# Swapping side chains on a minibinder for a Panacea domain

An arginine, flanked by a tryptophan and a histidine, sits in a surface loop of our target, a Panacea domain-containing protein from Staphylococcaceae. A 64-residue minibinder is modelled against this loop and the surface around it. All structures and outcomes here come from computational prediction, so real binding may differ.

Target sequence: MAKAELIAKYLIKRAREYNISDVSPLKLQKLLYLAYEEFVKVHRRPLFNGDFEVWRHGPVVRNIYDEYKVFGSEVISLDTSVKESELTKDTKEIVNKVINEHGHKSAWDLVDETHRKDGPWYIKMERGESIIEFDDIKKVVEK

Starting binder: MSKELREFYEKYLDESSPELKKLFEEVKEKEKKGENSLTDEELMEKFDEQHQKDLKKKKEKKKQ

Predicted starting complex, target first:
């Protein structure tokens, strides 16, 4: 199982290869969440070890926030050298699918999608709960 | 604040806690007066801090 850090780098790399030039820290977090959600829908297991926090602007992986915070609201300009051999075929396929389906959308459109009333973020937010775990996502995508 | 951030908060304003609504209005008033303008990141951090407080308050209410 790949770490969230490697998957985030792969997301940035693949988005650039699809001519998506607006991946900010906020957009990265939303794409990462949507990739996790889709992976659970298709494979019924976690994309990576780790939870999402329930933030005002949607789900957040804390260590990814800390890594990319330096860019603020700007486009991430890091070198995206990625050891793709450390990623499974299943992981790569889901990331590519999510970029194709959502990568053209603005960060704020993606935040809106994470705020959907039948989604895990909204459900946890309404309960006053601060963490979205794998099981929270699995329950939503099984419906 | 940027146009995009303002539009986001306005879109969800009716669903927001009274405390978030008050924070948003205070930020708008300070900007109108030309006082202390925060970056989008700084504003988002303030709103996230309040959001965490609101989650705790919601959790306490739900258990009653």
């Amino acid at each position: 199982m790949a770490k969230a850090e490697l998957i985030a780098k792969y997301l940035i790399k693949r988005a650039r290869e699809y001519n998506i030039s607006d991946v900010s820290p906020l957009k990265l977090q939303k794409l990462l969440y949507l990739a996790y959600e889709e992976f659970v829908k298709v494979h019924r297991r976690p994309l990576f070890n780790g939870d999402f926090e329930v933030w005002r602007h949607g789900p957040v992986v804390r260590n990814i926030y800390d890594e990319y915070k330096v860019f603020g609201s700007e486009v991430i300009s890091l070198d995206t050298s990625v050891k793709e051999s450390e990623l499974t075929k299943d992981t790569k396929e889901i990331v590519n699918k999510v970029i194709n389906e959502h990568g053209h959308k603005s960060a704020w459109d993606l935040v809106d999608e994470t705020h959907r009333k039948d989604g895990p973020w909204y459900i946890k937010m309404e309960r006053g709960e601060s963490i979205i775990e794998f099981d929270d996502i699995k329950k939503v995508v099984e419906k | 604040m940027s146009k995009e951030l303002r539009e986001f908060y306005e879109k969800y304003l009716d669903e927001s806690s009274p405390e978030l609504k008050k924070l948003f209005e205070e930020v708008k008033e300070k900007e109108k007066k030309g006082e202390n303008s925060l970056t989008d990141e700084e504003l988002m951090e303030k709103f996230d801090e309040q959001h965490q407080k609101d989650l705790k308050k919601k959790k306490e209410k739900k258990k009653q």

The arginine is the target's R56, in the V54–H57 loop. Binder helix 1 lies against this loop and the target helix carrying W108, D112 and H115. Binder helix 3 runs along the loop toward target residues M125–S130. Each mutant is built on, and compared with, the best design so far, the incumbent. Swaps always name binder residues.

## L20F

L20, in binder helix 2, only grazes target R56. The calculation strongly disfavors this swap. F20 packs on R56, and binder Y12 and E45 gain contacts with target R56 and Y65, but binder D48 loses its hydrogen bond to target H57. That loss may contribute, though it hardly explains so large a drop.

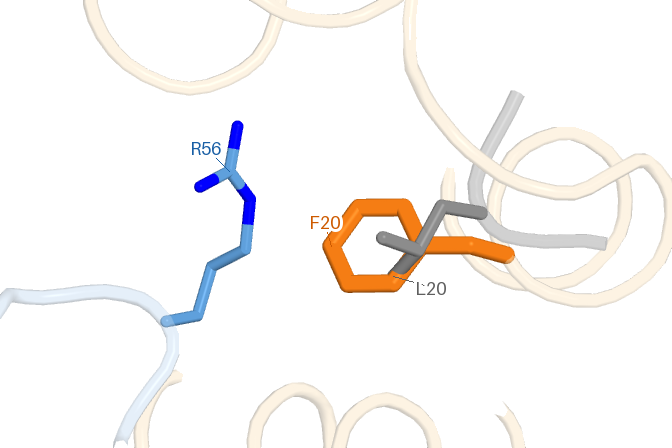
L20F beside target R56, with the old side chain gray, the new one orange and target residues blue. Here and below, any dashes link polar atoms that lie close in one sampled model; only those that persist from model to model count as bonds in the text.

## F47Y/L55H

In helix 3, F47 brushes target R56 and H57, while L55 packs on V54, M125, G128 and S130. Predicted affinity falls sharply, and the model cannot place the mutant reliably. Both swaps add polarity, and histidine may suit the greasy V54/M125 patch poorly, but their effects cannot be separated.

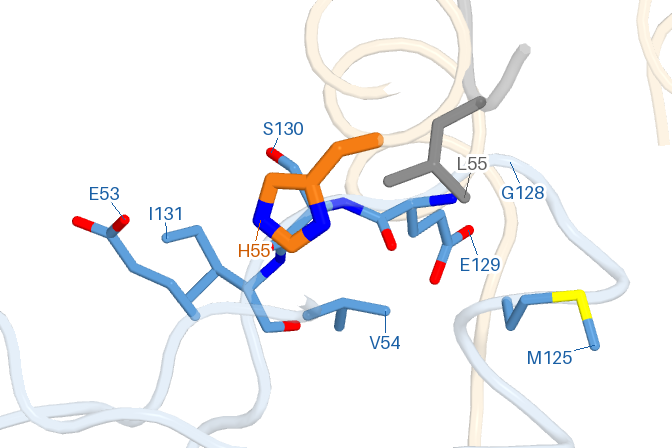
L55H overlaid on the incumbent's pose, near target V54, M125, G128 and S130.

## E41S/D48A/H51F/K58F

Binder E41 rests on target G72, and D48 lies against W55 while hydrogen-bonding to H57 and the R56 backbone. H51 bonds to the target's V54 backbone and packs on W55 and R56; K58 pairs with E126 and touches G128. This mutant is expected to be a much weaker binder, with no trustworthy pose. Stripping so many polar groups from helix 3 may cost it its register.

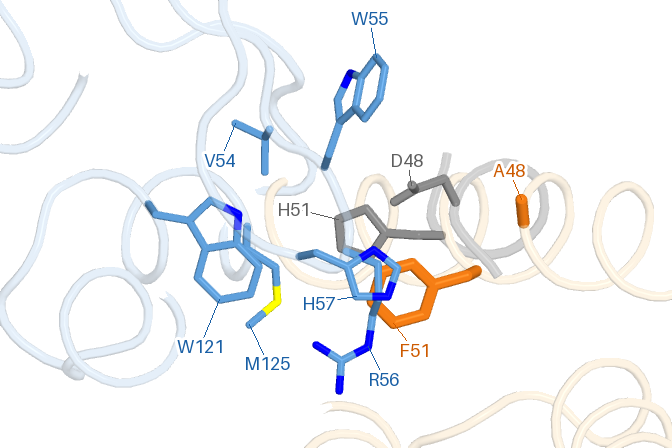
H51F and D48A overlaid on the incumbent's pose, by target V54–H57, W121 and M125.

## Y12L/K62L

Binder Y12 hydrogen-bonds to target D112 and packs on it and H115, while K62 lies against R127. The pair is predicted to weaken binding greatly, and the docking becomes uncertain. Leucine has neither tyrosine's ring nor its hydroxyl, a plausible cause, though K62L may share the blame.

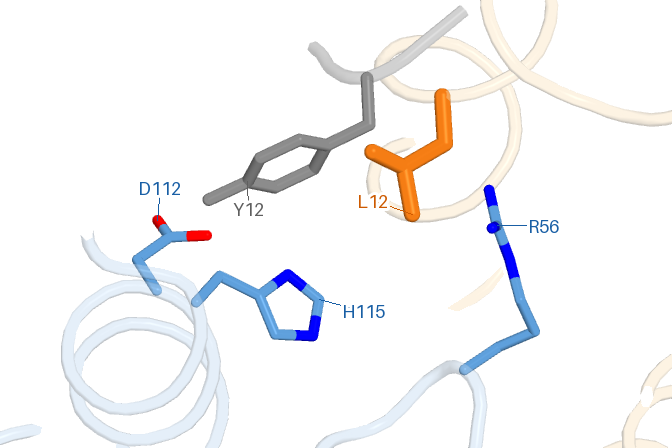
Y12L with target R56, D112 and H115.

## F47R

Binder F47 makes only glancing contact with target R56 and H57. With arginine here, predicted affinity drops steeply and no dependable complex emerges. Such light contacts don't explain this. Perhaps the ring supports the binder's own core, or a positive charge is unwelcome near R56.

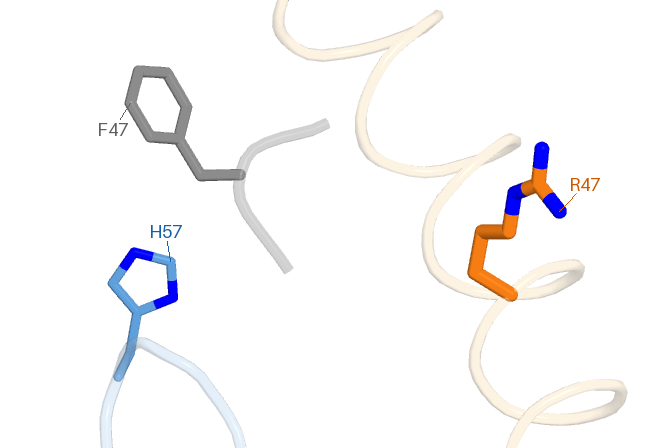
F47R overlaid on the incumbent's pose, near target H57.

## E4D/F8E/K11R/Q52N

Binder E4 packs on target W108, and F8 nestles among R56, H57, W108, V111 and H115. K11 forms a salt bridge with target D112, and Q52 bonds to the V54 backbone. The set is heavily disfavored by the calculation, which finds no convincing placement. I suspect F8E, since it puts a charge in a largely aromatic pocket, but it is not tested alone.

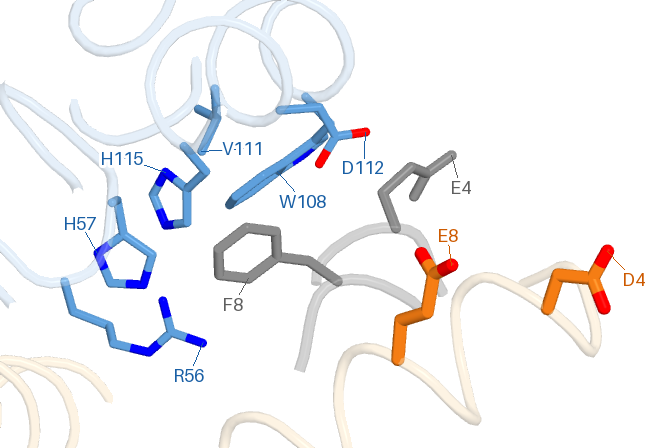
F8E and E4D overlaid on the incumbent's pose, with target R56, H57, W108, V111 and H115.

## Y12K

This time Y12, the binder's contact with target D112 and H115, changes alone. The swap is predicted to diminish binding severely, leaving the pose unresolved. Lysine could in principle pair with D112, so a complementary charge seems no substitute for the flat ring and its hydroxyl.

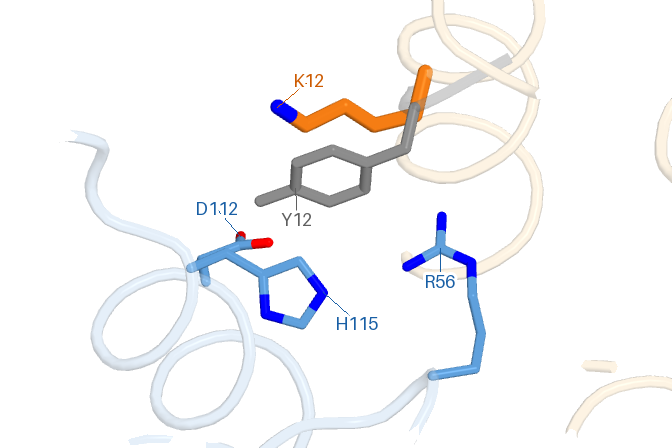
Y12K overlaid on the incumbent's pose, facing target R56, D112 and H115.

## H51F

Binder H51 hydrogen-bonds to the target's V54 backbone and leans on W55 and R56. Phenylalanine is predicted to strengthen binding, and this mutant becomes the incumbent. F51 gives up the hydrogen bond but packs on V54, W55 and R56 and reaches W121 and M125. This pocket apparently values a hydrophobic ring above a polar one. The earlier mutant containing H51F therefore probably suffered from its other swaps.

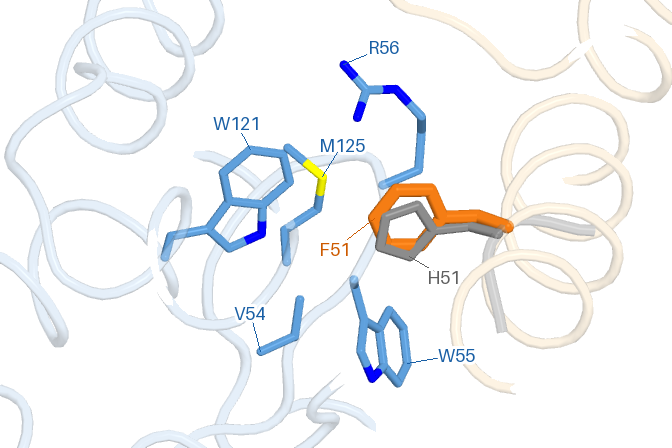
H51F among target V54, W55, R56, W121 and M125.

## E15D/L20F

Binder E15 skims target K117 and Y122, and L20 still only grazes R56. Predicted affinity rises, and both swaps are carried forward. D15 has no persistent target contact, F20 packs on R56, and binder K58 loses its packing against target E126. An aromatic face suits an arginine, yet L20F alone was strongly disfavored. The difference could come from E15D, from having F51 in place, or both.

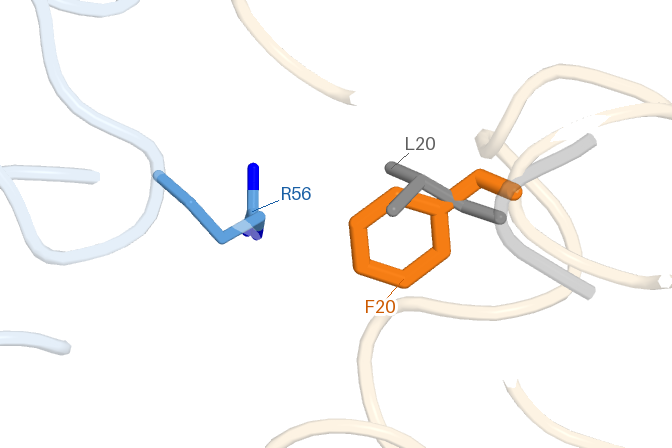
L20F next to target R56.

## L5M/F8Y/Y9K/E45Q

Binder L5 packs on target W108, F8 fills the pocket by R56, Y9 packs on and bonds to H57, and E45 bonds to Y65. The calculation disfavors this combination by a wide margin. Much survives: M5 touches W108, Q45 bonds to Y65, and Y8 adds a bond to H115. But Y8 leaves R56, and K9 bonds to H57 without packing on it. Lost aromatic packing on the loop may be the cost.

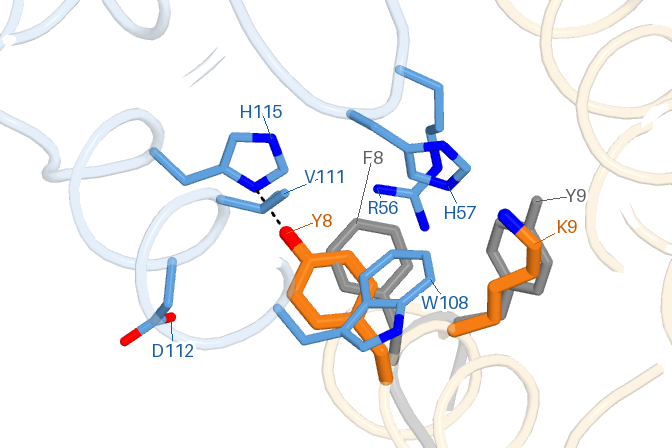
F8Y and Y9K with target R56, H57, W108, V111 and H115.

## K46L

K46, in binder helix 3, has no lasting contact with the target. Predicted affinity is essentially unchanged, so the incumbent stays. L46 makes no steady contact either, as fits a position outside the interface.

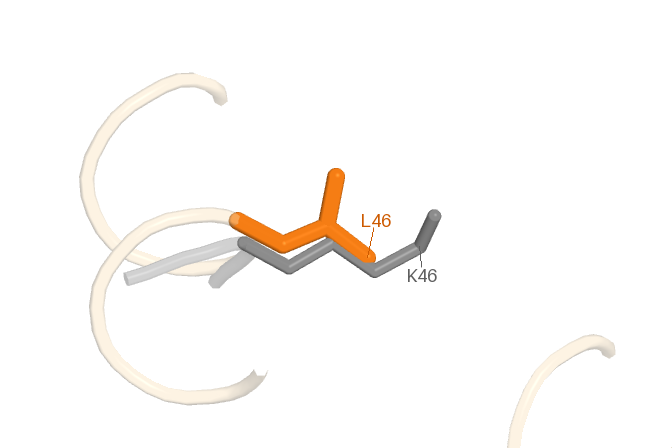
K46L, with no target residue close enough to draw.

## Y12Q

In the incumbent, Y12 bonds to target D112 and packs on H115. Glutamine is predicted to weaken binding. Q12 hydrogen-bonds to R56 and H115 instead, and binder D48 gains packing on R56. These new contacts apparently do not repay the loss of the ring and the D112 bond, consistent with the leucine and lysine mutants.

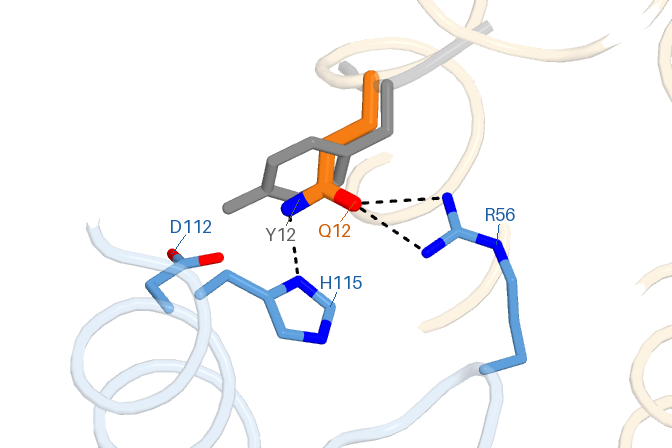
Y12Q among target R56, D112 and H115.

## Y9L/K58Q

Binder Y9 packs on and bonds to target H57, and K58 forms a salt bridge with E126. We get a far weaker expected binder. L9 loses steady contact with the target, while Q58 bonds to the E126 backbone and touches G128. Binder F20 slips off R56 as Y12 gains contacts with R56 and H115. Losing either the H57 anchor or the charge pair could account for the fall.

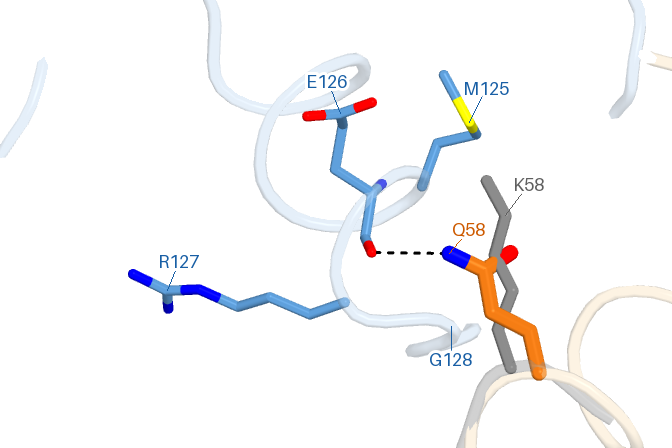
K58Q near target M125, E126, R127 and G128.

## N36L/S37K/K46L/D48N

N36 and S37, in a binder loop, and K46 all lack steady target contacts. D48 packs on target W55 and bonds to the R56 backbone. This set is predicted to boost binding and becomes the new incumbent. L36, K37 and L46 stay clear of the target, N48 keeps D48's contacts, and binder M44 packs on target L26. A neutral amide may be cheaper to bury than a carboxylate, but D48N is not isolated, and the loop swaps could act through the binder's fold.

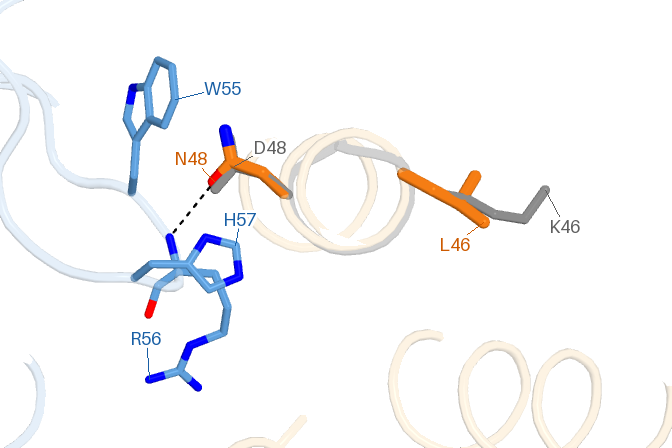
D48N and K46L, with target W55, R56 and H57.

## M44E/L55V

Binder M44 packs on target L26, H57 and W108, and L55 on V54, M125 and G128. Predicted affinity falls a long way. E44 merely brushes H57 and Y65, while V55 touches G128 and E129 but misses V54 and M125. Other contacts shift too, with binder L5 leaving W108 and F20 leaving R56. Both swaps surrender hydrophobic packing, the likely reason.

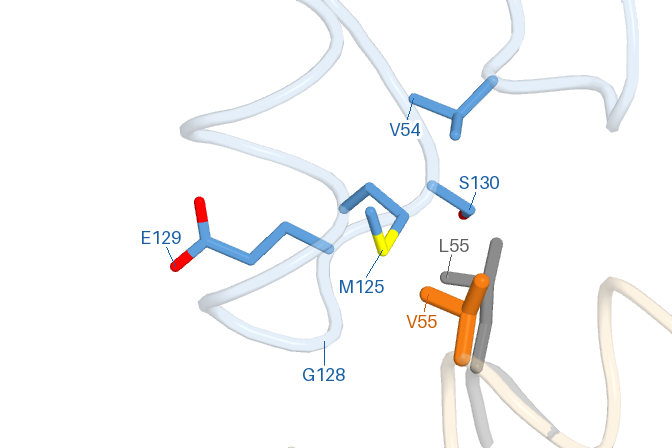
L55V with target V54, M125, G128, E129 and S130.

## F8W/Y9I/N48L/F51W

Binder F8 and F51 occupy their pockets by target R56, Y9 holds H57, and N48 bonds to the R56 backbone. These swaps are strongly disfavored, and the model settles on no credible pose. The tryptophans may be too bulky, and I9 and L48 lack side-chain hydrogen-bonding groups. Any of them could be responsible.

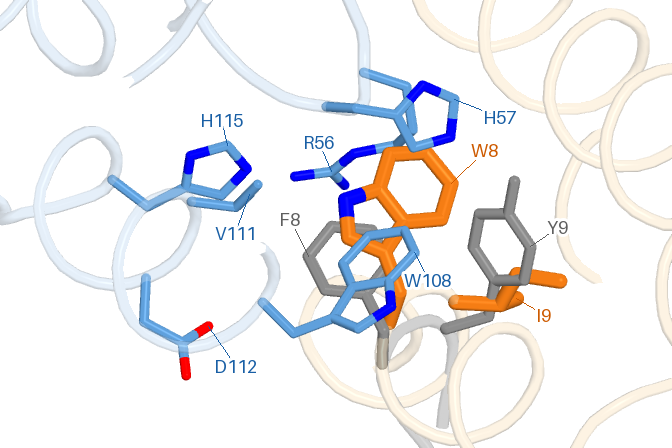
F8W and Y9I overlaid on the incumbent's pose, by target R56, H57, W108 and V111.

## E4K/R6K/Y12Q/L55V

Binder E4 touches target W108, R6 has no steady partner, Y12 holds D112 and H115, and L55 covers V54, M125 and G128. The mutant is expected to bind much more weakly. K4 keeps W108 and K6 stays free, but Q12 again trades D112 for bonds to R56 and H115, and V55 retains only G128. Binder Q52 loses its V54 bond, while K62 gains one to the E126 backbone. Y12Q was already disfavored alone, and the shorter valine probably adds to the cost.

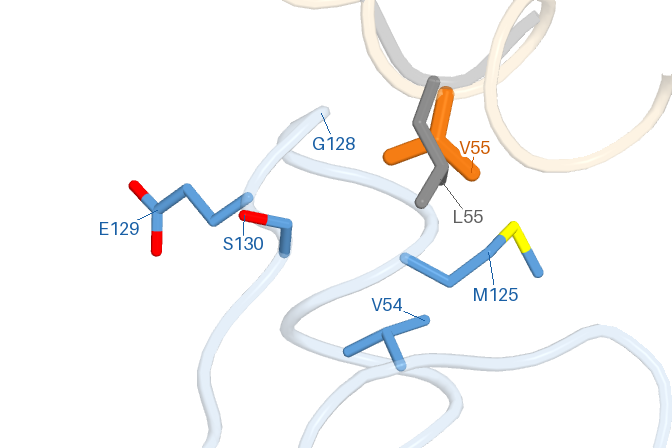
L55V near target V54, M125 and G128.

## S16W/M44W/F51M/L55F

S16, in a binder loop, skims target R56. M44 packs on L26, H57 and W108, while F51 and L55 share the V54/M125 patch. The swaps are predicted to diminish binding drastically, with no reliable docking. Added bulk at 16, 44 and 55 may crowd the interface, and M51 lacks the ring, so hydrophobicity alone seems insufficient.

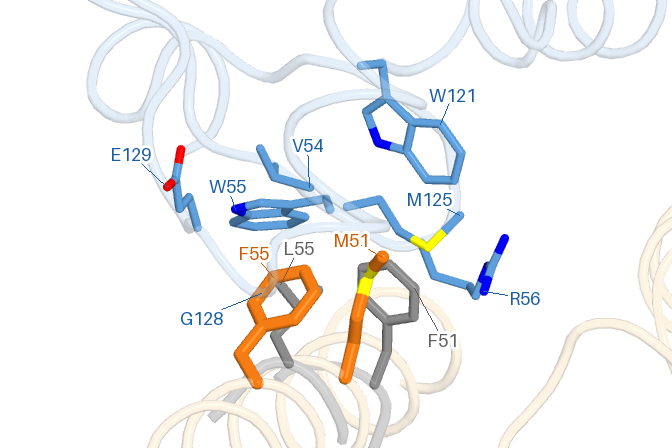
F51M and L55F overlaid on the incumbent's pose, with target V54, W55, R56, W121 and M125.

## K11Q/E45S

Binder K11 forms a salt bridge with target D112, and E45 forms one with K69 while bonding to Y65. The calculation weighs heavily against this pair. Q11 has no stable partner, and S45 hardly reaches W55 and Y65. Binder Y9, F20 and M44 lose packing on target H57, R56 and L26 respectively, although Y9 and Y12 gain contacts with R56. The salt bridges may hold the helices in position.

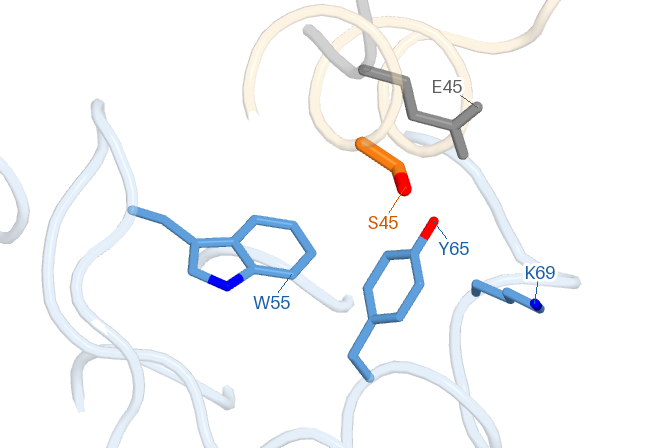
E45S near target W55, Y65 and K69.

## What this target wants

The best design carries E15D/L20F/N36L/S37K/K46L/D48N/H51F. It is expected to be a much stronger binder than the start, and its interface is modelled with confidence.

Final binder: MSKELREFYEKYLDDSSPEFKKLFEEVKEKEKKGELKLTDEELMELFNEQFQKDLKKKKEKKKQ

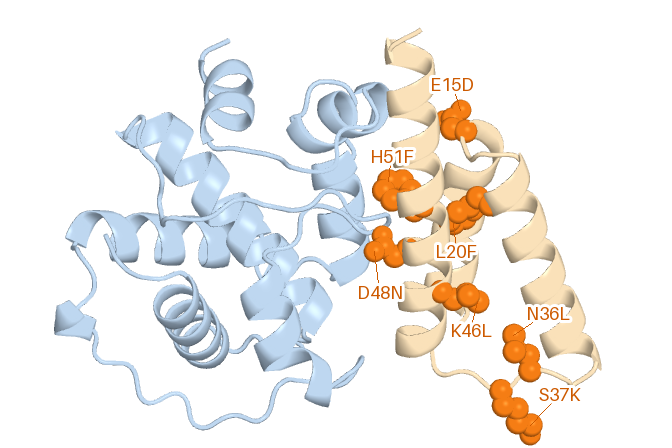
The final complex, target pale blue and binder pale orange, with side chains that differ from the start as orange spheres.

The predictions favor aromatic rings around the target's V54–H57 loop. Single swaps give the firmest evidence: binder position 51 prefers phenylalanine against V54, W55, R56, W121 and M125, and position 12 prefers tyrosine against D112 and H115. F47 is also worth keeping despite its light contact.

The rest is inferred from combined swaps. The predictions favor binder F8 between target R56 and W108, Y9 on H57, M44 against L26 and W108, and a leucine at 55 long enough to reach V54 and M125. Position 48 appears to need a small polar group for the R56 backbone, with asparagine in the best design, while F20 is favored only in context. Binder K11, E45 and K58 supply charges complementary to target D112, K69 and E126.

The calculation generally disfavors mutants that put charges in the hydrophobic sites, enlarge or shorten well-fitted side chains, remove the salt bridges, or trade an aromatic ring for extra hydrogen bonds.